# Side-chain edits to a minibinder for an ApaG domain

The target is an ApaG domain from Actinomycetota.

Target sequence: MQILSALFVESFEFRQVEGPATRIDLNGVYFSRAVGSFPTALEPHLIVLIRCGADESGSAALEVVFQREGEEIARNRQPVMIEPGKFGYQLVKGELEFTTPGTVEAHCRLANESADPLIVPLTVLPPVEVV

Starting binder sequence: NRLKVRIIAKLRQVKSGNYEANLFTDIIDLDTGKVVDPFMLFLPVASKDLDIAKKAIQEYVDLVVRDYGAEEYELEVIEQ

The predicted pose of the binder on its target:
């Protein structure tokens, strides 16, 4: 399996479409966010698009390691089931605490793969000052 | 090694009426009593039926137990 892309989004909704099909609506792709104070807790949503080769088993584990300044601060791990020859996505929700402003990196990899992780940054900014 | 899966599932109903759960998972080495692999899964259930949501949580538990070859598991479901 191969990770194609990943995006932080503010929210998502499942939407029923004609027939048995379901769509996912993604709202608010973002790379930075201001918060009111520190320490703060954030639960950012990440969507990860994955391809399964036609000659693969269709089973893997997605691991997302949240790093700040090269250090792991949180980890998500979940099973991935994608029909061989098809695409799928995984919804990930971080559970992160920030004591100071800065950037967290989501290092996304398939646990049984040797490929380099796909890295997605999220920058947490201090409160916007009124001047 | 001898492993246990401990899961706390925080289950909630969101604005659409669908259920979502955050599954806080600890893999515990039974010989040392220490958590060796802590992680979280976000489980969005595309259903307004609580029984379907609880079944989805149990299916995840079963999958983790199998994947880690765990000897036992512990599941707590907290409805929010």
């Amino acid at each position: 399996m191969q990770i194609l892309s990943a995006l932080f989004v503010e929210s998502f909704e499942f939407r029923q479409v004609e027939g048995p099909a379901t769509r996912i609506d993604l709202n608010g792709v973002y790379f930075s966010r201001a918060v009111g104070s520190f320490p703060t807790a954030l639960e950012p949503h990440l969507i990860v698009l994955i391809r399964c080769g036609a000659d693969e088993s269709g089973s893997a584990a997605l691991e997302v390691v949240f790093q700040r300044e090269g250090e792991e601060i949180a980890r998500n791990r979940q099973p991935v089931m994608i029909e061989p020859g098809k695409f799928g996505y995984q919804l990930v929700k971080g559970e992160l605490e920030f004591t100071t402003p800065g950037t967290v990196e989501a290092h996304c990899r398939l646990a049984n793969e040797s490929a380099d992780p796909l890295i997605v940054p999220l920058t947490v900014l201090p409160p916007v000052e009124v001047v | 090694n001898r492993l246990k899966v401990r899961i706390i599932a925080k289950l909630r109903q969101v604005k659409s009426g669908n259920y979502e759960a955050n599954l806080f998972t600890d893999i515990i080495d039974l010989d040392t009593g220490k958590v060796v692999d802590p992680f979280m899964l976000f489980l969005p259930v595309a259903s307004k039926d609580l029984d379907i949501a609880k079944k989805a949580i149990q299916e995840y538990v079963d999958l983790v137990v199998r994947d880690y070859g765990a000897e036992e598991y512990e599941l707590e479901v907290i409805e929010q």

Every structure and outcome described here is computed, and none has been measured.

## Leucine in place of Ala46

Leucine in place of the binder's Ala46 is predicted to be neutral, so the starting design remains the baseline. Alanine in this loop rests against the target's Phe14, whereas leucine finds no stable partner. Extra hydrophobic bulk seems to offer little unless it reaches the target.

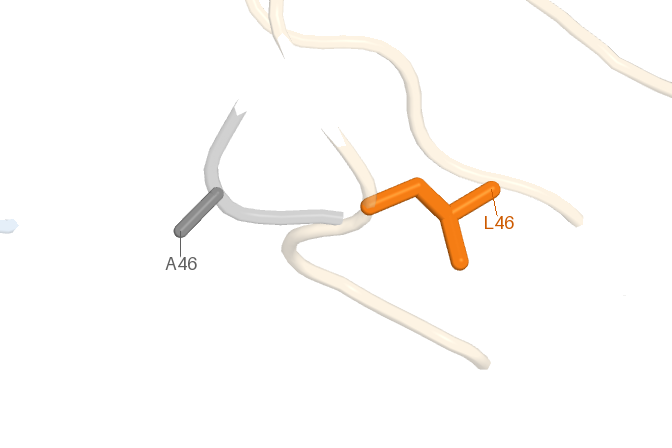
Leucine (orange) in place of Ala46 (gray), with the old binder superimposed on the new pose; target residues, blue in other close-ups, are too distant to draw. These views use one predicted model apiece and draw its polar contacts as dashes; the description keeps to bonds found in a majority of the models.

## Glutamine in place of Phe39

With glutamine in place of Phe39, the variant ranks worse and is dropped. Phenylalanine on the binder's fourth strand lies against the target's Arg75, Asn76 and Arg77. The variant cannot be placed reliably on the target, so its contacts are unknown, but it may miss the flat ring, a good partner for arginine.

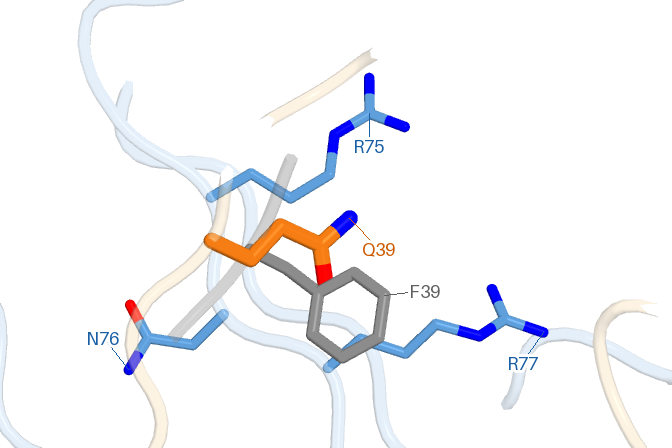
Glutamine in place of Phe39, with target residues Arg75, Asn76 and Arg77.

## Aspartate in place of Pro38

Aspartate in place of Pro38 leaves predicted affinity about the same, and the baseline stands. Either residue in this binder loop only grazes the target's Arg75, and the new negative charge forms no salt bridge.

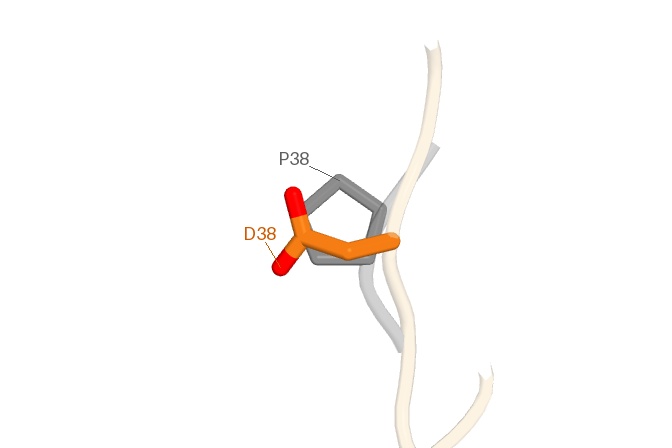
Aspartate in place of Pro38, with no target residue near enough to show.

## Tryptophan in place of Leu63, lysine in place of Tyr68

This variant combines tryptophan in place of Leu63 with lysine in place of Tyr68. It ranks far better and becomes the baseline.

Both sites lie on the binder's first helix. Leucine meets only the target's Pro79, while the broad tryptophan ring also reaches Ala61, Arg77 and Gln78. Lysine gives up tyrosine's hydrogen bond to target Arg77 and lies against that residue despite their shared positive charge. Arg77 also gains a salt bridge with the binder's Asp67 and a hydrogen bond from binder Tyr60 to its backbone. Wider surface burial could explain the gain, but this comparison cannot separate the edits.

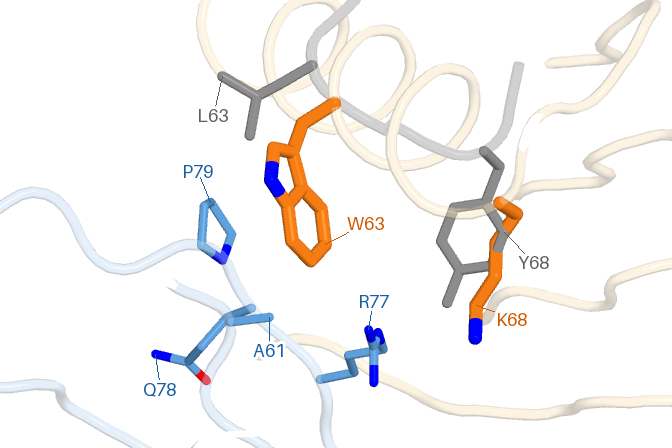
Tryptophan in place of Leu63 and lysine in place of Tyr68, with target residues Ala61, Arg77, Gln78 and Pro79.

## Lysine in place of Pro38

Lysine in place of Pro38 is expected to make little difference and is not kept. Like proline and aspartate, it merely brushes the target's Arg75. Tolerance of either charge suggests that this side chain contributes little to the interface.

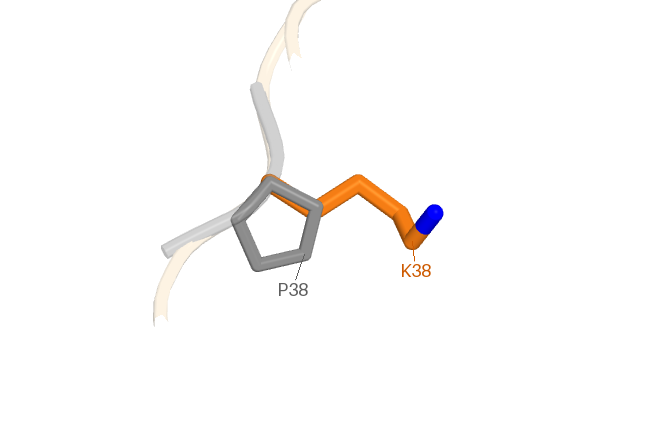
Lysine in place of Pro38, with no target residue within drawing range.

## Methionine in place of Phe39, isoleucine in place of Met40

Predicted affinity is far lower with methionine in place of Phe39 and isoleucine in place of Met40, so neither is retained. The new methionine still contacts the target's Arg75 and Arg77. The binder's Met40, however, pairs backbone to backbone with both arginines, and isoleucine keeps only the Arg75 pairing, alongside a backbone hydrogen bond to target Asn76. Disturbed strand pairing is a plausible cause, though either edit could be responsible.

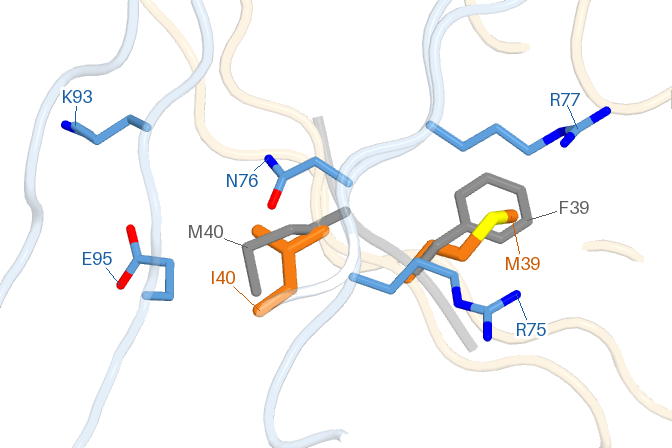
Methionine in place of Phe39 and isoleucine in place of Met40, with target residues Arg75, Asn76, Arg77, Lys93 and Glu95.

## Tyrosine in place of Phe24

Tyrosine in place of Phe24 is predicted to be beneficial and joins the baseline. The ring, on the binder's second strand, already sits against the target's Glu95. Tyrosine preserves that contact and adds a hydrogen bond, so the gain probably comes from giving the carboxylate a hydroxyl partner.

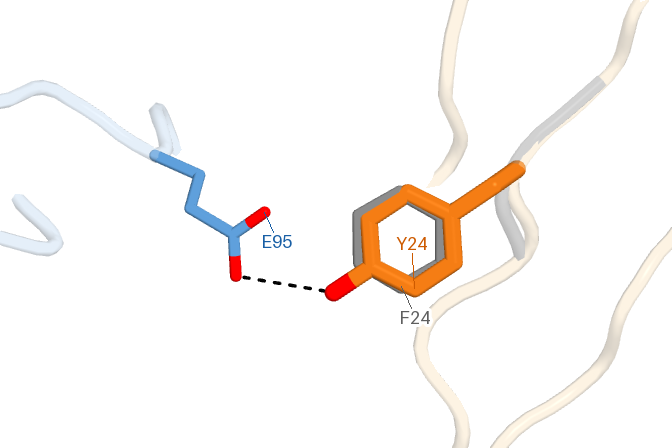
Tyrosine in place of Phe24, beside the target's Glu95.

## Valine in place of Trp63

Valine in place of Trp63 ranks far worse, and tryptophan stays. The small side chain reaches the target's Pro79 but loses Ala61, Arg77 and Gln78. The binder's Tyr60 and Asp67 also lose their bonds to target Arg77. With leucine likewise reaching only Pro79, this single edit suggests that the large ring both covers the patch and supports neighboring contacts.

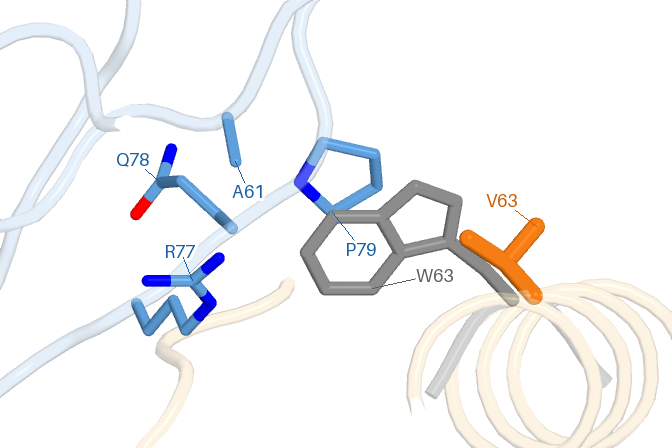
Valine in place of Trp63, with target residues Ala61, Arg77, Gln78 and Pro79.

## Asparagine in place of Tyr60

With asparagine in place of Tyr60, predicted affinity is higher, and the edit is carried forward. This helix position loses its hydrogen bond to the backbone of target Arg77 and most of its contact with Pro79. Meanwhile, the binder's Phe42 gains contacts with the target's Leu91 and Val92 and a backbone hydrogen bond to Gln78. A smaller residue on the helix may let the fourth strand settle more closely.

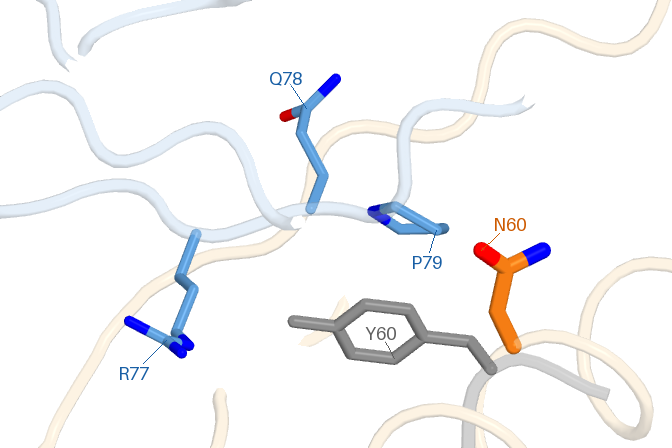
Asparagine in place of Tyr60, with target residues Arg77, Gln78 and Pro79.

## Isoleucine in place of Phe42

Isoleucine in place of Phe42 is predicted to be strongly deleterious and is discarded. From the fourth strand, phenylalanine nestles among the target's Phe12, His45, Leu91, Val92 and Lys93. Isoleucine retains only Lys93, and the binder's Pro44 loses target Phe12 as well. Hydrophobicity alone appears insufficient without the ring's reach and shape.

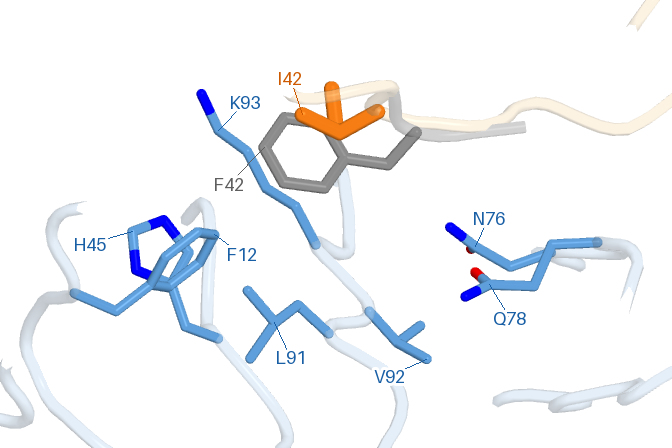
Isoleucine in place of Phe42, with target residues including Phe12, His45, Leu91, Val92 and Lys93.

## Phenylalanine in place of Pro44, glutamine in place of Asp67

Together, phenylalanine in place of Pro44 and glutamine in place of Asp67 are expected to hurt, so the baseline holds. On the fourth strand, phenylalanine meets the same target residues as proline: Phe12, Phe14 and Leu91. On the helix, glutamine forfeits the salt bridge to target Arg77. The binder's Phe42 also loses the target's Phe12, His45 and Gln78. Crowding by the new ring, the missing charge, or both could account for the decline.

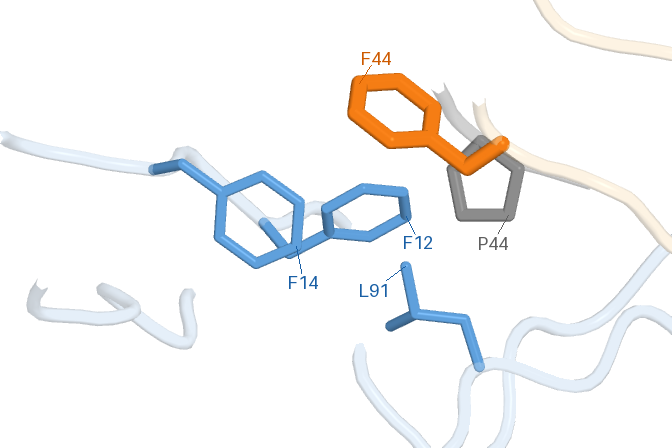
Phenylalanine in place of Pro44, with target residues Phe12, Phe14 and Leu91.

## Threonine in place of Val45

The variant with threonine in place of Val45 ranks level with the baseline and is not adopted. Both similarly shaped residues only skim the target's Phe14 from a loop, which may be why the added hydroxyl matters so little.

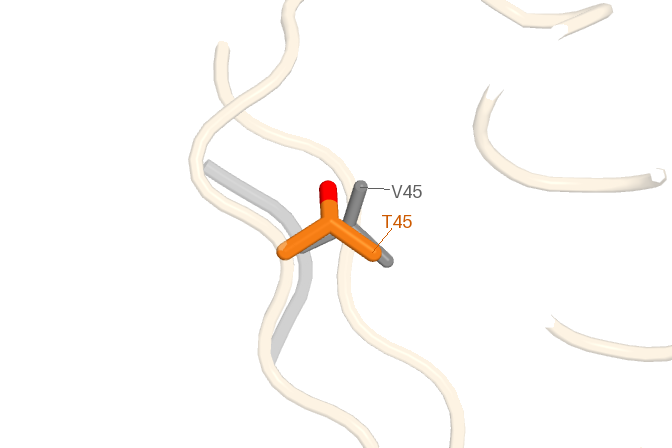
Threonine in place of Val45, with no target residue close enough to appear.

## Glutamine in place of both Phe39 and Asp67

Glutamine in place of both Phe39 and Asp67 lowers predicted affinity, and the baseline is unchanged. Binder position 39 keeps contact with the target's Arg77 but loses Arg75, while position 67 trades its salt bridge with Arg77 for a hydrogen bond. The Phe39 edit ranks worse alone in the starting design, so the cost of changing Asp67 remains uncertain.

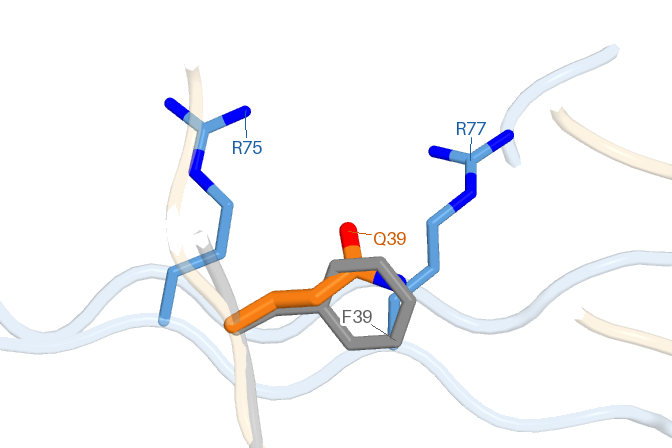
Glutamine in place of Phe39, with target residues Arg75 and Arg77.

## Tyrosine in place of Asn22

Tyrosine in place of Asn22 is predicted to be neutral, so asparagine remains on the second strand. Both residues hydrogen-bond to the target's Lys93, and tyrosine also leans against it. The binder's Phe42 loses contact with target His45, perhaps offsetting that addition.

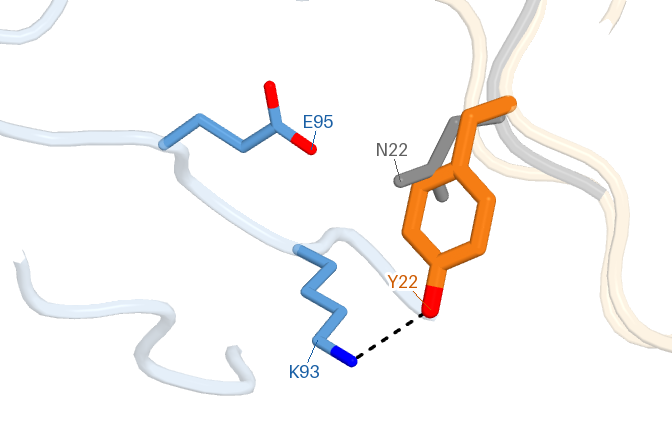
Tyrosine in place of Asn22, with target residues Lys93 and Glu95.

## Isoleucine in place of Phe42, glycine in place of Lys68

Pairing isoleucine in place of Phe42 with glycine in place of Lys68 ranks far worse, and both are set aside. The modelled complex is too uncertain for its contacts to be read. Glycine removes a positive charge near the target's Arg77 but may loosen the helix, and the isoleucine edit, already strongly unfavorable alone, could suffice to explain the result.

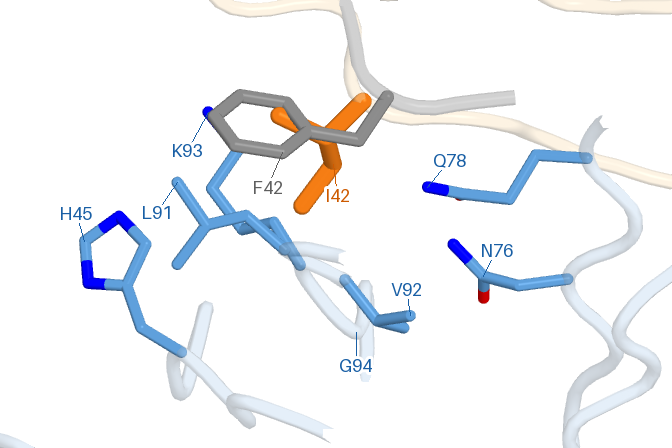
Isoleucine in place of Phe42, with the variant superimposed on the baseline's pose near target residues including His45, Gln78, Leu91, Val92 and Lys93.

## Phenylalanine in place of Asp37

Phenylalanine in place of Asp37 is expected neither to help nor to hurt, and is left out. In the baseline, this loop aspartate has only marginal contact with the target's Arg75, and the ring makes no lasting contact, so little seems to be lost or gained.

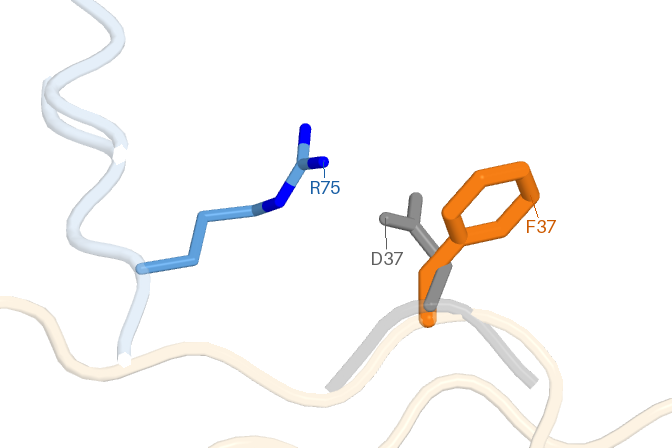
Phenylalanine in place of Asp37, with the target's Arg75.

## The final design and what the target favors

The best design ranks far better than the start. It carries tyrosine in place of Phe24, asparagine in place of Tyr60, tryptophan in place of Leu63 and lysine in place of Tyr68, and its interface is predicted with confidence.

Final binder sequence: NRLKVRIIAKLRQVKSGNYEANLYTDIIDLDTGKVVDPFMLFLPVASKDLDIAKKAIQENVDWVVRDKGAEEYELEVIEQ

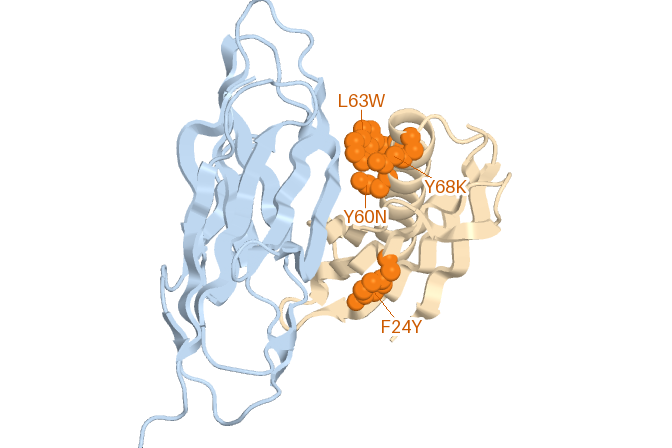
The final complex, with the target pale blue, the binder pale orange and side chains that differ from the start as orange spheres.

The predictions favor a binder whose fourth strand pairs with the backbone of the target's Arg75 and Arg77 through Met40. On either side, they favor aromatic rings: Phe39 against those arginines, and Phe42 in the patch around target Phe12, His45 and Leu91. The binder's compact Pro44 extends this contact to target Phe14.

On the helix, the preference is for bulky Trp63 over the target's Ala61, Gln78 and Pro79, and for the smaller asparagine over tyrosine at position 60. The binder's Asp67 supplies a salt bridge to target Arg77, though neither its contribution nor that of binder Lys68 is isolated. On the second strand, Tyr24 offers a favored hydrogen bond donor to target Glu95.

The predictions argue against giving up the rings at binder positions 39, 42 and 63, and probably against disturbing the strand pairing. They are largely indifferent to the edits tried at loop positions 37, 38, 45 and 46.